A binder for this site on an SHSP domain-containing protein from Acidianus has to satisfy several kinds of chemistry at once. A helix presents oily side chains beside a cluster of glutamates, and a nearby strand offers aspartates, valines and exposed backbone. The binder here is a nanobody, with three binding loops called CDR1, CDR2 and CDR3. All structures and binding effects described are computed predictions, and none is a laboratory measurement.

Target sequence: MPAFRDLYDLVKKMMEEEEKEFKKMEEEIKKEFNEPLYTYYETDKEIYYIVDVPHLESQTLYIKMENNKLELSCKDKYGKCYHLELPVNNVEKYDVDVVRNKGFIKIILKKKSA

Starting nanobody: EVQLVESGGGVVQPGGSLRLSCAASGYTLDYRPLYWYRQAAGIERELIASIGPTGRTVYVDSVKGRFTISRDNSENTMYLQMNSLRAEDTGLYYCAAGPEAITSRDDLDDLYWGQGTLVTVSS

Predicted complex (target, then binder):
């Protein structure tokens, strides 16, 4: 098991295992979930989504973007499950910021040029 | 503005312990892989420990069993508990974080870095 350790390879393997766990949790959440409240606003270069998950358990947060969708799954500290799908078009990349003590998830979508 | 600030470095005798902290502002650590690097005089920074979003950890063999990486998401802070310190552990210790996992030394420019905290192990 440890005979051929390159620490960067171990980080890669760790993150692959993390991804498997998040996908498994997402599958369980999708069986029964609540859609969180959210709002958005848009500038020339960016779209912001503010998603309200009271008592968010931030270690459960899983966000992915594929097929012109952004998907969010998470739980709160009481086990309540949340899932949200947002249509995204003309987006180059996204970033996420969690506002502590409020349970707000800020998703920042960067538009493609042109 | 993203800022990572290390603290807790100092001078300690061999066999001693130190606890390093890395506090972040302007950047949420919770769902990201986090890293500790060490740089001895005259050599390149080396990755010594990493912790994943759900708490999985990896360590370089030279520190395994002596160092423990951890995170406190409520304080937006990560830690490195260093026990059984040795002279070869002397160096600058850096915390680092980024949006994606680092898979090679070539990816170091993709991370946010602290300024480093000095650990000196001397008899």
């Amino acid at each position: 098991m440890p005979a051929f350790r390159d620490l960067y390879d171990l980080v890669k393997k760790m993150m692959e295992e993390e991804e498997k766990e998040f996908k498994k949790m997402e599958e369980e959440i999708k069986k029964e979930f609540n859609e969180p409240l959210y709002t958005y606003y848009e500038t020339d270069k960016e779209i912001y989504y503010i998603v309200d998950v009271p008592h968010l358990e931030s270690q459960t947060l899983y966000i992915k973007m594929e097929n012109n969708k952004l998907e969010l799954s998470c739980k709160d500290k009481y086990g309540k499950c949340y899932h949200l799908e947002l249509p995204v078009n003309n987006v180059e990349k996204y970033d996420v910021d969690v506002v502590r003590n409020k349970g707000f998830i800020k998703i920042i979508l960067k538009k493609k040029s042109a | 503005e993203v800022q990572l600030v290390e603290s807790g470095g100092g001078v300690v005798q061999p066999g001693g312990s130190l606890r390093l902290s890395c506090a972040a502002s302007g950047y949420t650590l919770d769902y990201r892989p986090l890293y500790w690097y060490r740089q001895a005089a005259g050599i390149e920074r080396e990755l010594i420990a990493s912790i994943g979003p759900t708490g999985r950890t990896v360590y370089v063999d030279s520190v395994k069993g002596r160092f423990t990486i951890s995170r406190d998401n409520s304080e937006n802070t990560m830690y490195l508990q260093m026990n059984s310190l040795r002279a070869e552990d002397t160096g600058l210790y850096y915390c680092a974080a980024g949006p994606e996992a680092i898979t090679s030394r070539d990816d170091l420019d993709d991370l946010y870095w602290g300024q480093g905290t000095l650990v000196t192990v001397s008899s």

Numbering runs sequentially along each chain and follows no antibody scheme. Each variant is made from, and compared with, the best design so far, called the working design.

Q: Which way does predicted affinity move with T to F at position 54 and R to Y at position 56?

A: It stays about level, and neither mutation is kept. In CDR2, F54 gives up a side-chain hydrogen bond to target E18 but gains packing against target E21, Q59 and T60. Binder Y56 trades salt bridges to the glutamate cluster for a hydrogen bond to target E21. Gains and losses may cancel.

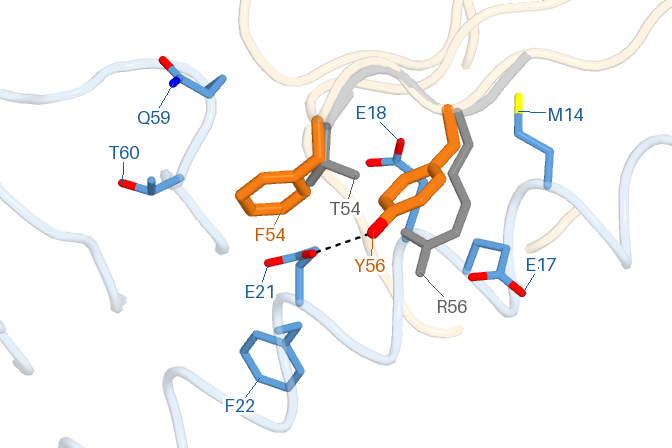
T to F at position 54 and R to Y at position 56, with old side chains gray, new ones orange, and target residues including E18 and E21 blue. The close-ups each come from a single predicted structure, whose polar contacts are dashed; the text follows the consensus of the predictions, so the two can differ.

Q: Are G to Y at position 52 and V to L at position 58 cause for worry or for hope?

A: Worry: binding is predicted to worsen greatly, and both are dropped. In CDR2, G52 grazes target M14, M15 and E18, while V58 rests against target L7, L10, V11 and M14. The variant has no reliable modelled placement, so its contacts cannot apportion the blame.

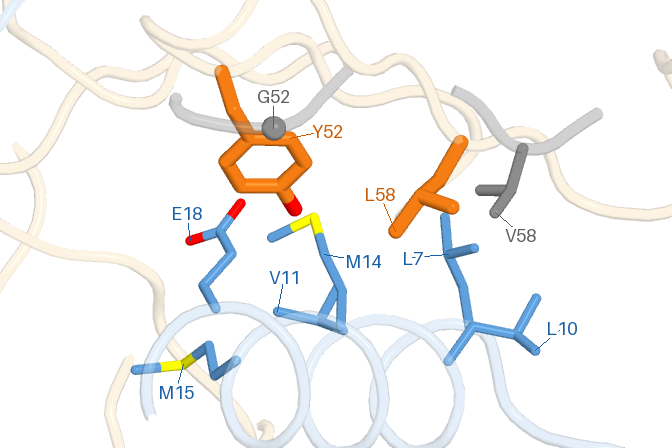
G to Y at position 52 and V to L at position 58, with target L7, L10, V11, M14, M15 and E18.

Q: How does the variant with G to H at position 52 bind compared with the working design?

A: It is predicted to bind far more weakly and is discarded. Again no dependable complex emerges, this time from replacing the glycine alone. There is probably too little room against the target helix for a ring.

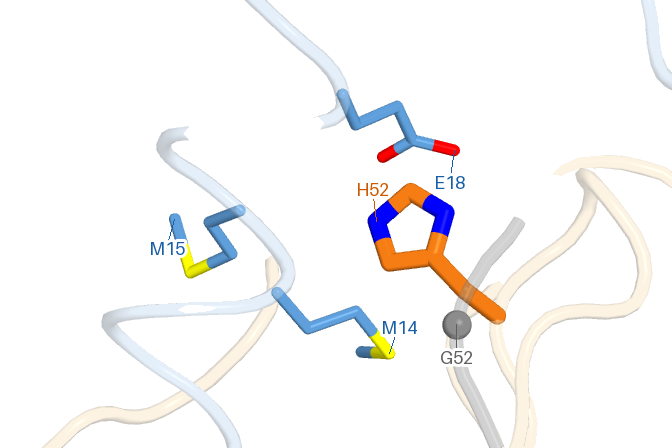
G to H at position 52, with target M14, M15 and E18.

Q: Weaker or stronger: the binder with P to R at position 53?

A: Stronger, by prediction, and it becomes the working design. This CDR2 proline lies against target M15, E18 and F22. Arginine keeps the F22 contact, hydrogen-bonds to the backbone of target S58 and L61, and bonds to target E18 through its own backbone. That polar reach plausibly outweighs binder R56 losing its packing with target E17 and its salt bridge to E18.

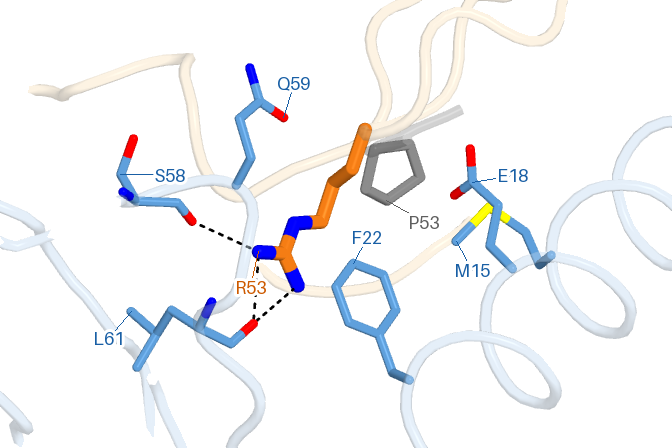
P to R at position 53, with target M15, E18, F22, S58 and L61.

Q: Do P to V at position 33 and G to Y at position 52 disrupt or promote association?

A: Predicted association is severely disrupted, and neither is kept. Beforehand, P33 in CDR1 sits against target M15; afterward, the binder cannot be placed with confidence. A ring at position 52 could explain this by itself, leaving the valine's effect unknown.

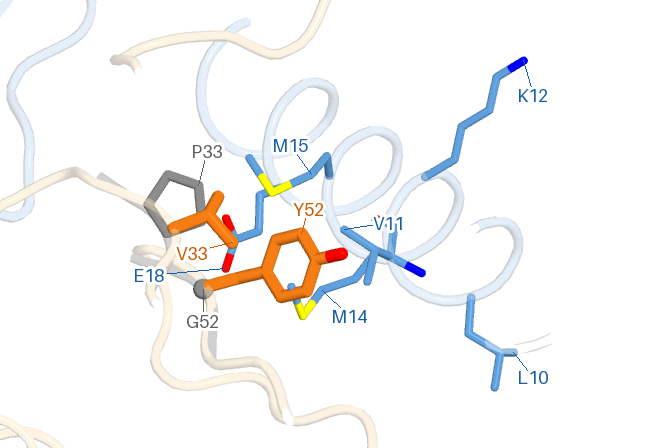
P to V at position 33 and G to Y at position 52, laid onto the earlier design's pose, with target M14, M15 and E18.

Q: In which direction does affinity move with Y to F at position 27?

A: Predicted affinity stays put, and the tyrosine remains. In this design, Y27 of CDR1 only brushes target D95 and D97, and phenylalanine likewise skims D97. The hydroxyl appears to contribute little in this arrangement.

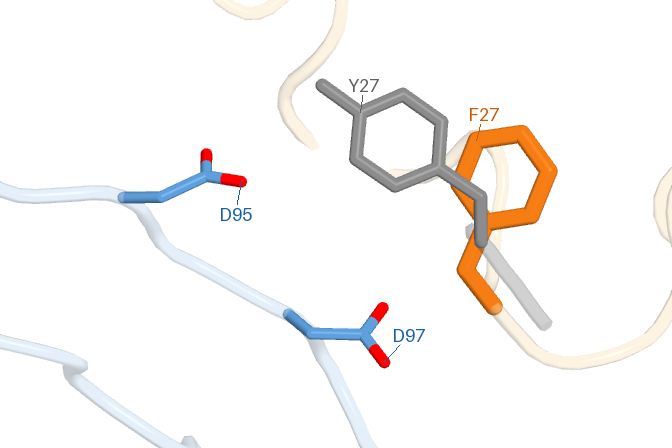
Y to F at position 27, with target D95 and D97.

Q: Should R to N at position 53 worry or encourage a designer?

A: It should worry one, since predicted binding falls sharply, and arginine is retained. R53 touches target F22 and reaches the backbone of target S58 and L61, whereas asparagine yields no trustworthy pose. Although polar, it is probably too short to span that distance.

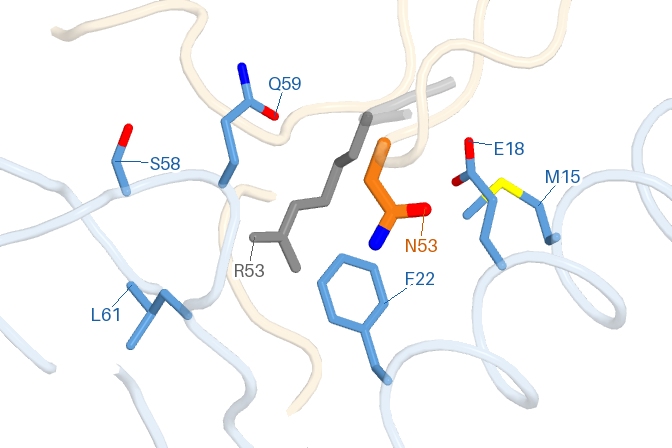
R to N at position 53, laid onto the earlier design's pose, with target E18, F22, S58 and L61.

Q: How does binding compare with the working design after R to H at position 53 and V to I at position 58?

A: It is computed to be much weaker, and both are set aside. H53 still meets target E18 and F22 but loses the bonds to the backbone of target S58 and L61. Binder I58 keeps valine's contacts and adds target V11. Position 53 is the likelier cause, though the pair does not separate them.

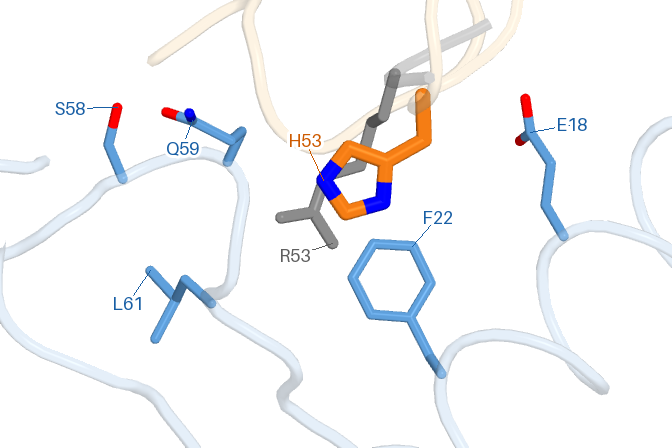
R to H at position 53, with target E18, F22, S58 and L61.

Q: Weaker or stronger: the binder with D to G at position 30 and T to D at position 54?

A: Far weaker in the prediction, so neither is carried forward. Binder D30 lightly touches target S58 and V98, while T54 hydrogen-bonds to target E18. No reliable new pose is available. Aspartate may be repelled by the glutamates, and glycine may loosen CDR1.

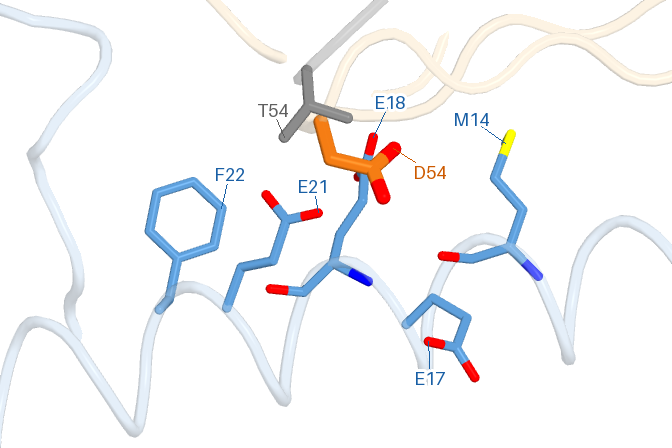
T to D at position 54, laid onto the earlier design's pose, with target E17, E18, E21 and F22.

Q: Does T to F at position 57 disrupt or promote association?

A: Modelled association is essentially unaffected, and threonine stays. Either residue at this CDR2 position makes only glancing contact with target M14, so the larger ring seems to find little to grip.

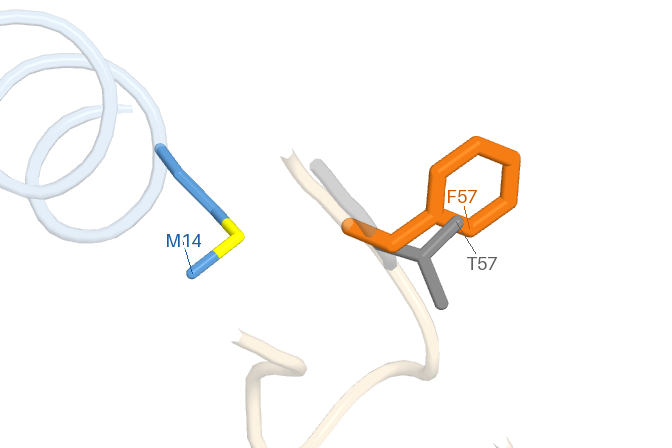
T to F at position 57, with target M14.

Q: Where does affinity go with Y to F at position 31 and R to P at position 105?

A: Predicted affinity hardly moves, and the working design stands. In CDR1, F31 loses a hydrogen bond to the backbone of target I63, but keeps target L61 and V96 and adds V98. In CDR3, proline lies against target Y8 as arginine does. Preserved packing may explain the tolerance.

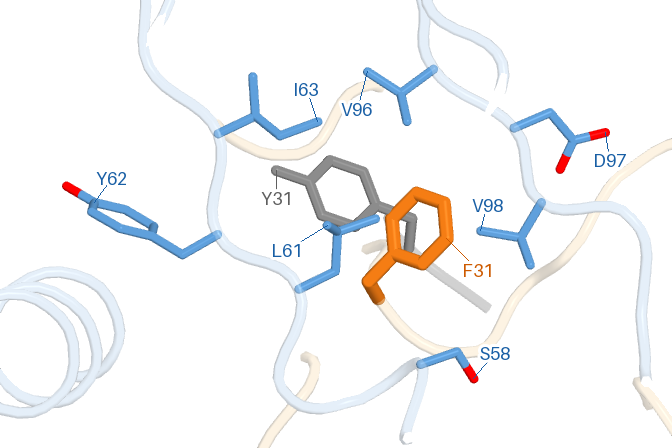
Y to F at position 31, with target L61, I63, V96 and V98.

Q: Is R to Y at position 56, on its own, grounds for concern or for optimism?

A: Concern: binding is predicted to worsen, and arginine stays. Tyrosine lies along target M14, E17 and E18 but forfeits the salt bridge to target E21. In the earlier, neutral pairing with binder F54, it hydrogen-bonds to E21, which suggests that a polar link to this glutamate matters.

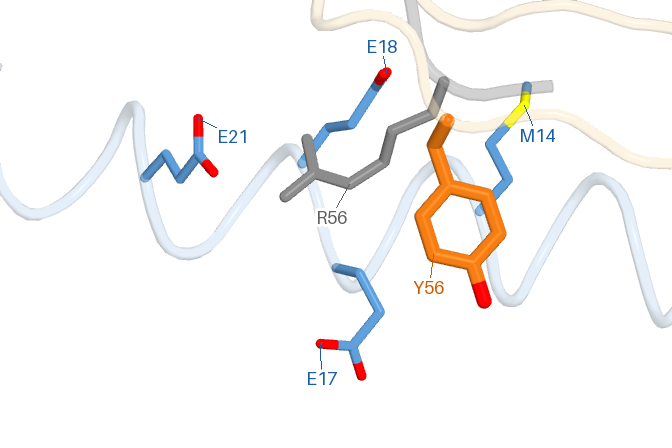
R to Y at position 56, with target M14, E17, E18 and E21.

Q: How does the variant with D to F at position 30 compare with the working design?

A: It is expected to bind about equally well and is not adopted. Phenylalanine settles against target S58 and V98, which aspartate only grazes, while binder P99 loses contact with target D95. The added packing brings no evident net benefit.

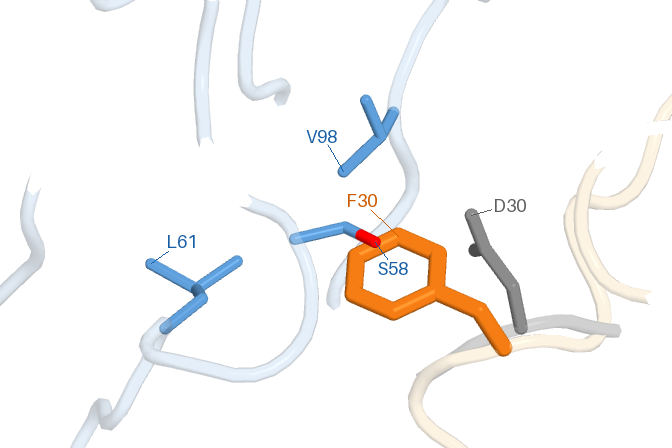
D to F at position 30, with target S58, L61 and V98.

Q: Weaker or stronger: the binder with P to L at position 99 and R to F at position 105?

A: Much stronger, by prediction, and both CDR3 mutations enter the working design. L99 rests against target Y94 where proline meets D95, and F105 touches target Y8 more lightly than arginine does. Contacts along the strand also rearrange. Binder T28 gives up hydrogen bonds to target D97, binder E1 and Y27 now engage that residue, and binder G26 pairs backbone to backbone with target R100. This new fit may underlie the gain, but neither mutation can be credited alone.

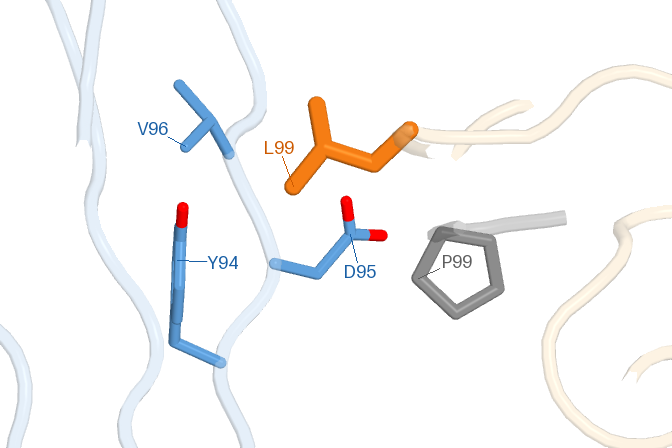
P to L at position 99, with target Y94, D95 and V96.

Q: Do Y to L at position 35 and I to V at position 102 disrupt or promote association?

A: Computed association is badly disrupted, and both are rejected. Binder Y35 skims target V11 and I102 leans on target Y8, but neither smaller replacement holds a steady contact. The strand-side contacts of binder E1, G26 and Y27 suffer too, suggesting an effect that spreads across the interface.

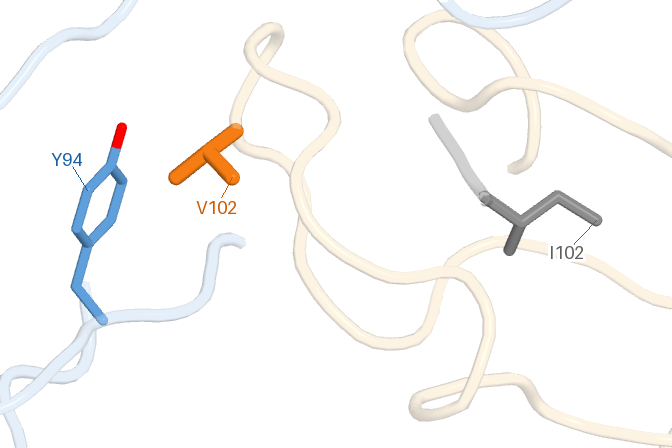
I to V at position 102, with the old binder laid onto the new pose and target Y94 drawn.

Q: Which way does affinity move with I to H at position 51 and R to S at position 56?

A: Downward in the prediction, so neither is kept. In CDR2, H51 loses isoleucine's faint touch on target M14. S56 still meets M14 but lacks the salt bridge to target E21. This fits the proposed value of that link, although histidine may share responsibility.

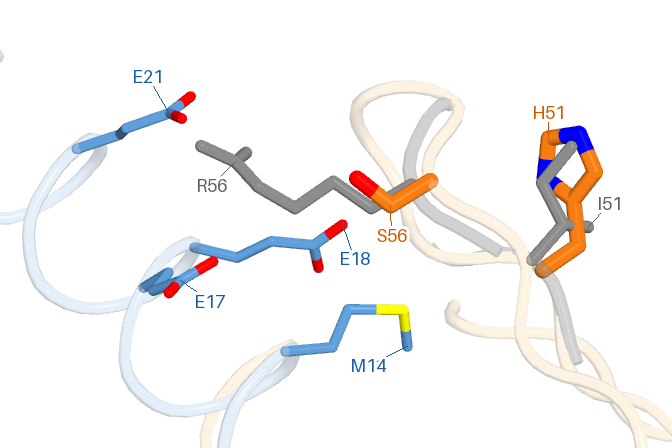
I to H at position 51 and R to S at position 56, with target M14, E17, E18 and E21.

Q: Should one be uneasy or hopeful about Y to M at position 27?

A: Uneasy, as binding is predicted to weaken, and tyrosine is retained. Binder Y27 now lies against target D97 and V99, whereas methionine finds no lasting contact. Backbone hydrogen bonds from binder E1, G26 and T28 also disappear, so the tyrosine may brace this stretch.

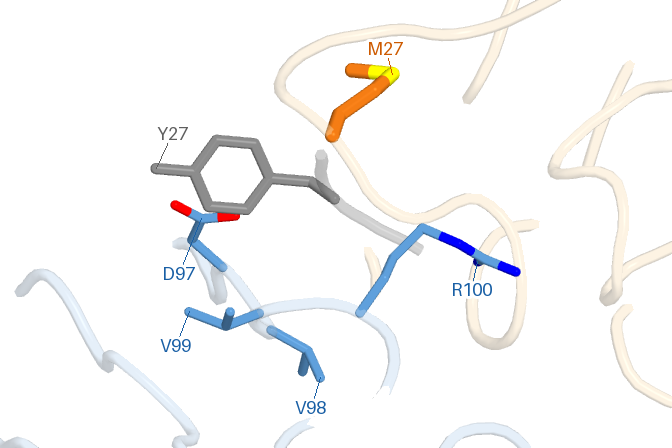
Y to M at position 27, with target D97, V98, V99 and R100.

Q: How does Y to F at position 27 compare with the present working design?

A: The variant is predicted to bind far more weakly and is dropped. F27 only brushes target D97, and the same backbone bonds are lost. The hydroxyl seems important now, though the contacts do not show why. A mutation that is neutral in one arrangement can be costly in another.

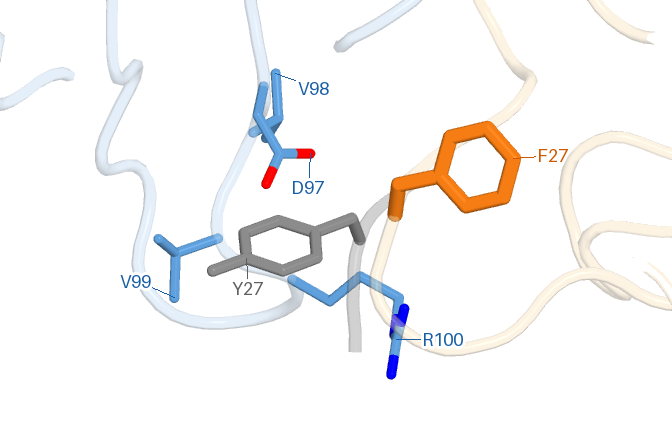
Y to F at position 27, with target D97, V98, V99 and R100.

Q: Weaker or stronger: the binder with S to F at position 50 and T to Y at position 54?

A: Much weaker, as modelled, and neither is kept. Binder S50 grazes target V11 and M14, and T54 bonds to target E18. With both rings the binder shifts, bringing F50 to target I29 and E32, and Y54 to target T60, S73, C74 and K75. Since an earlier variant tolerates a ring at position 54, crowding at position 50 is a plausible but unproven cause.

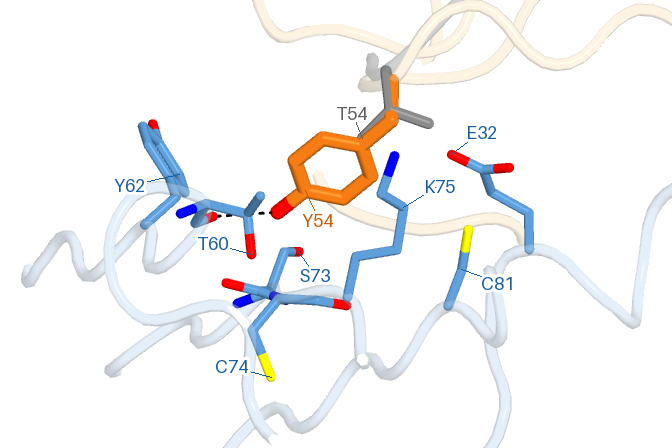
T to Y at position 54, with the old binder laid onto the new pose, beside target T60, S73, C74 and K75.

The best design overall carries P to R at position 53, P to L at position 99 and R to F at position 105. It is predicted to bind far better than the start, and its interface is modelled with confidence.

Final nanobody: EVQLVESGGGVVQPGGSLRLSCAASGYTLDYRPLYWYRQAAGIERELIASIGRTGRTVYVDSVKGRFTISRDNSENTMYLQMNSLRAEDTGLYYCAAGLEAITSFDDLDDLYWGQGTLVTVSS

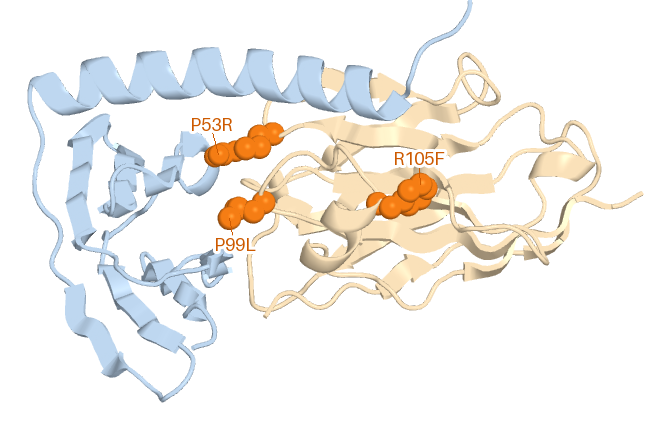
The whole final complex, with the target pale blue, the binder pale orange and the side chains that differ from the start as orange spheres.

Around the target's acidic helix, the predictions favor long, positively charged side chains in CDR2. Binder R53 reaches past target F22 to the backbone of Q59 and L61, and binder R56 pairs with target E21, while T54 between them bonds to target E18. The helix's oily face is covered by nonpolar binder residues, including P33, L47, V58, A101 and I102.

Along the target strand, the predictions favor the fit obtained with binder L99 and F105 together, in which position 27 needs its tyrosine and G26 and T28 pair with the target backbone. An aromatic ring at binder position 31 covers target L61, V96 and V98, and binder R32 balances target D95 and D97. Extra aromatic bulk at binder positions 30 and 57 brings no predicted gain.

The predictions argue against rings at binder position 52, shorter residues at 53, and replacements at 56 that lose the polar link to target E21. Less certainly, because they appear only in paired mutations, they also disfavor bulk at 50, an acid at 54 and smaller side chains at 35 and 102.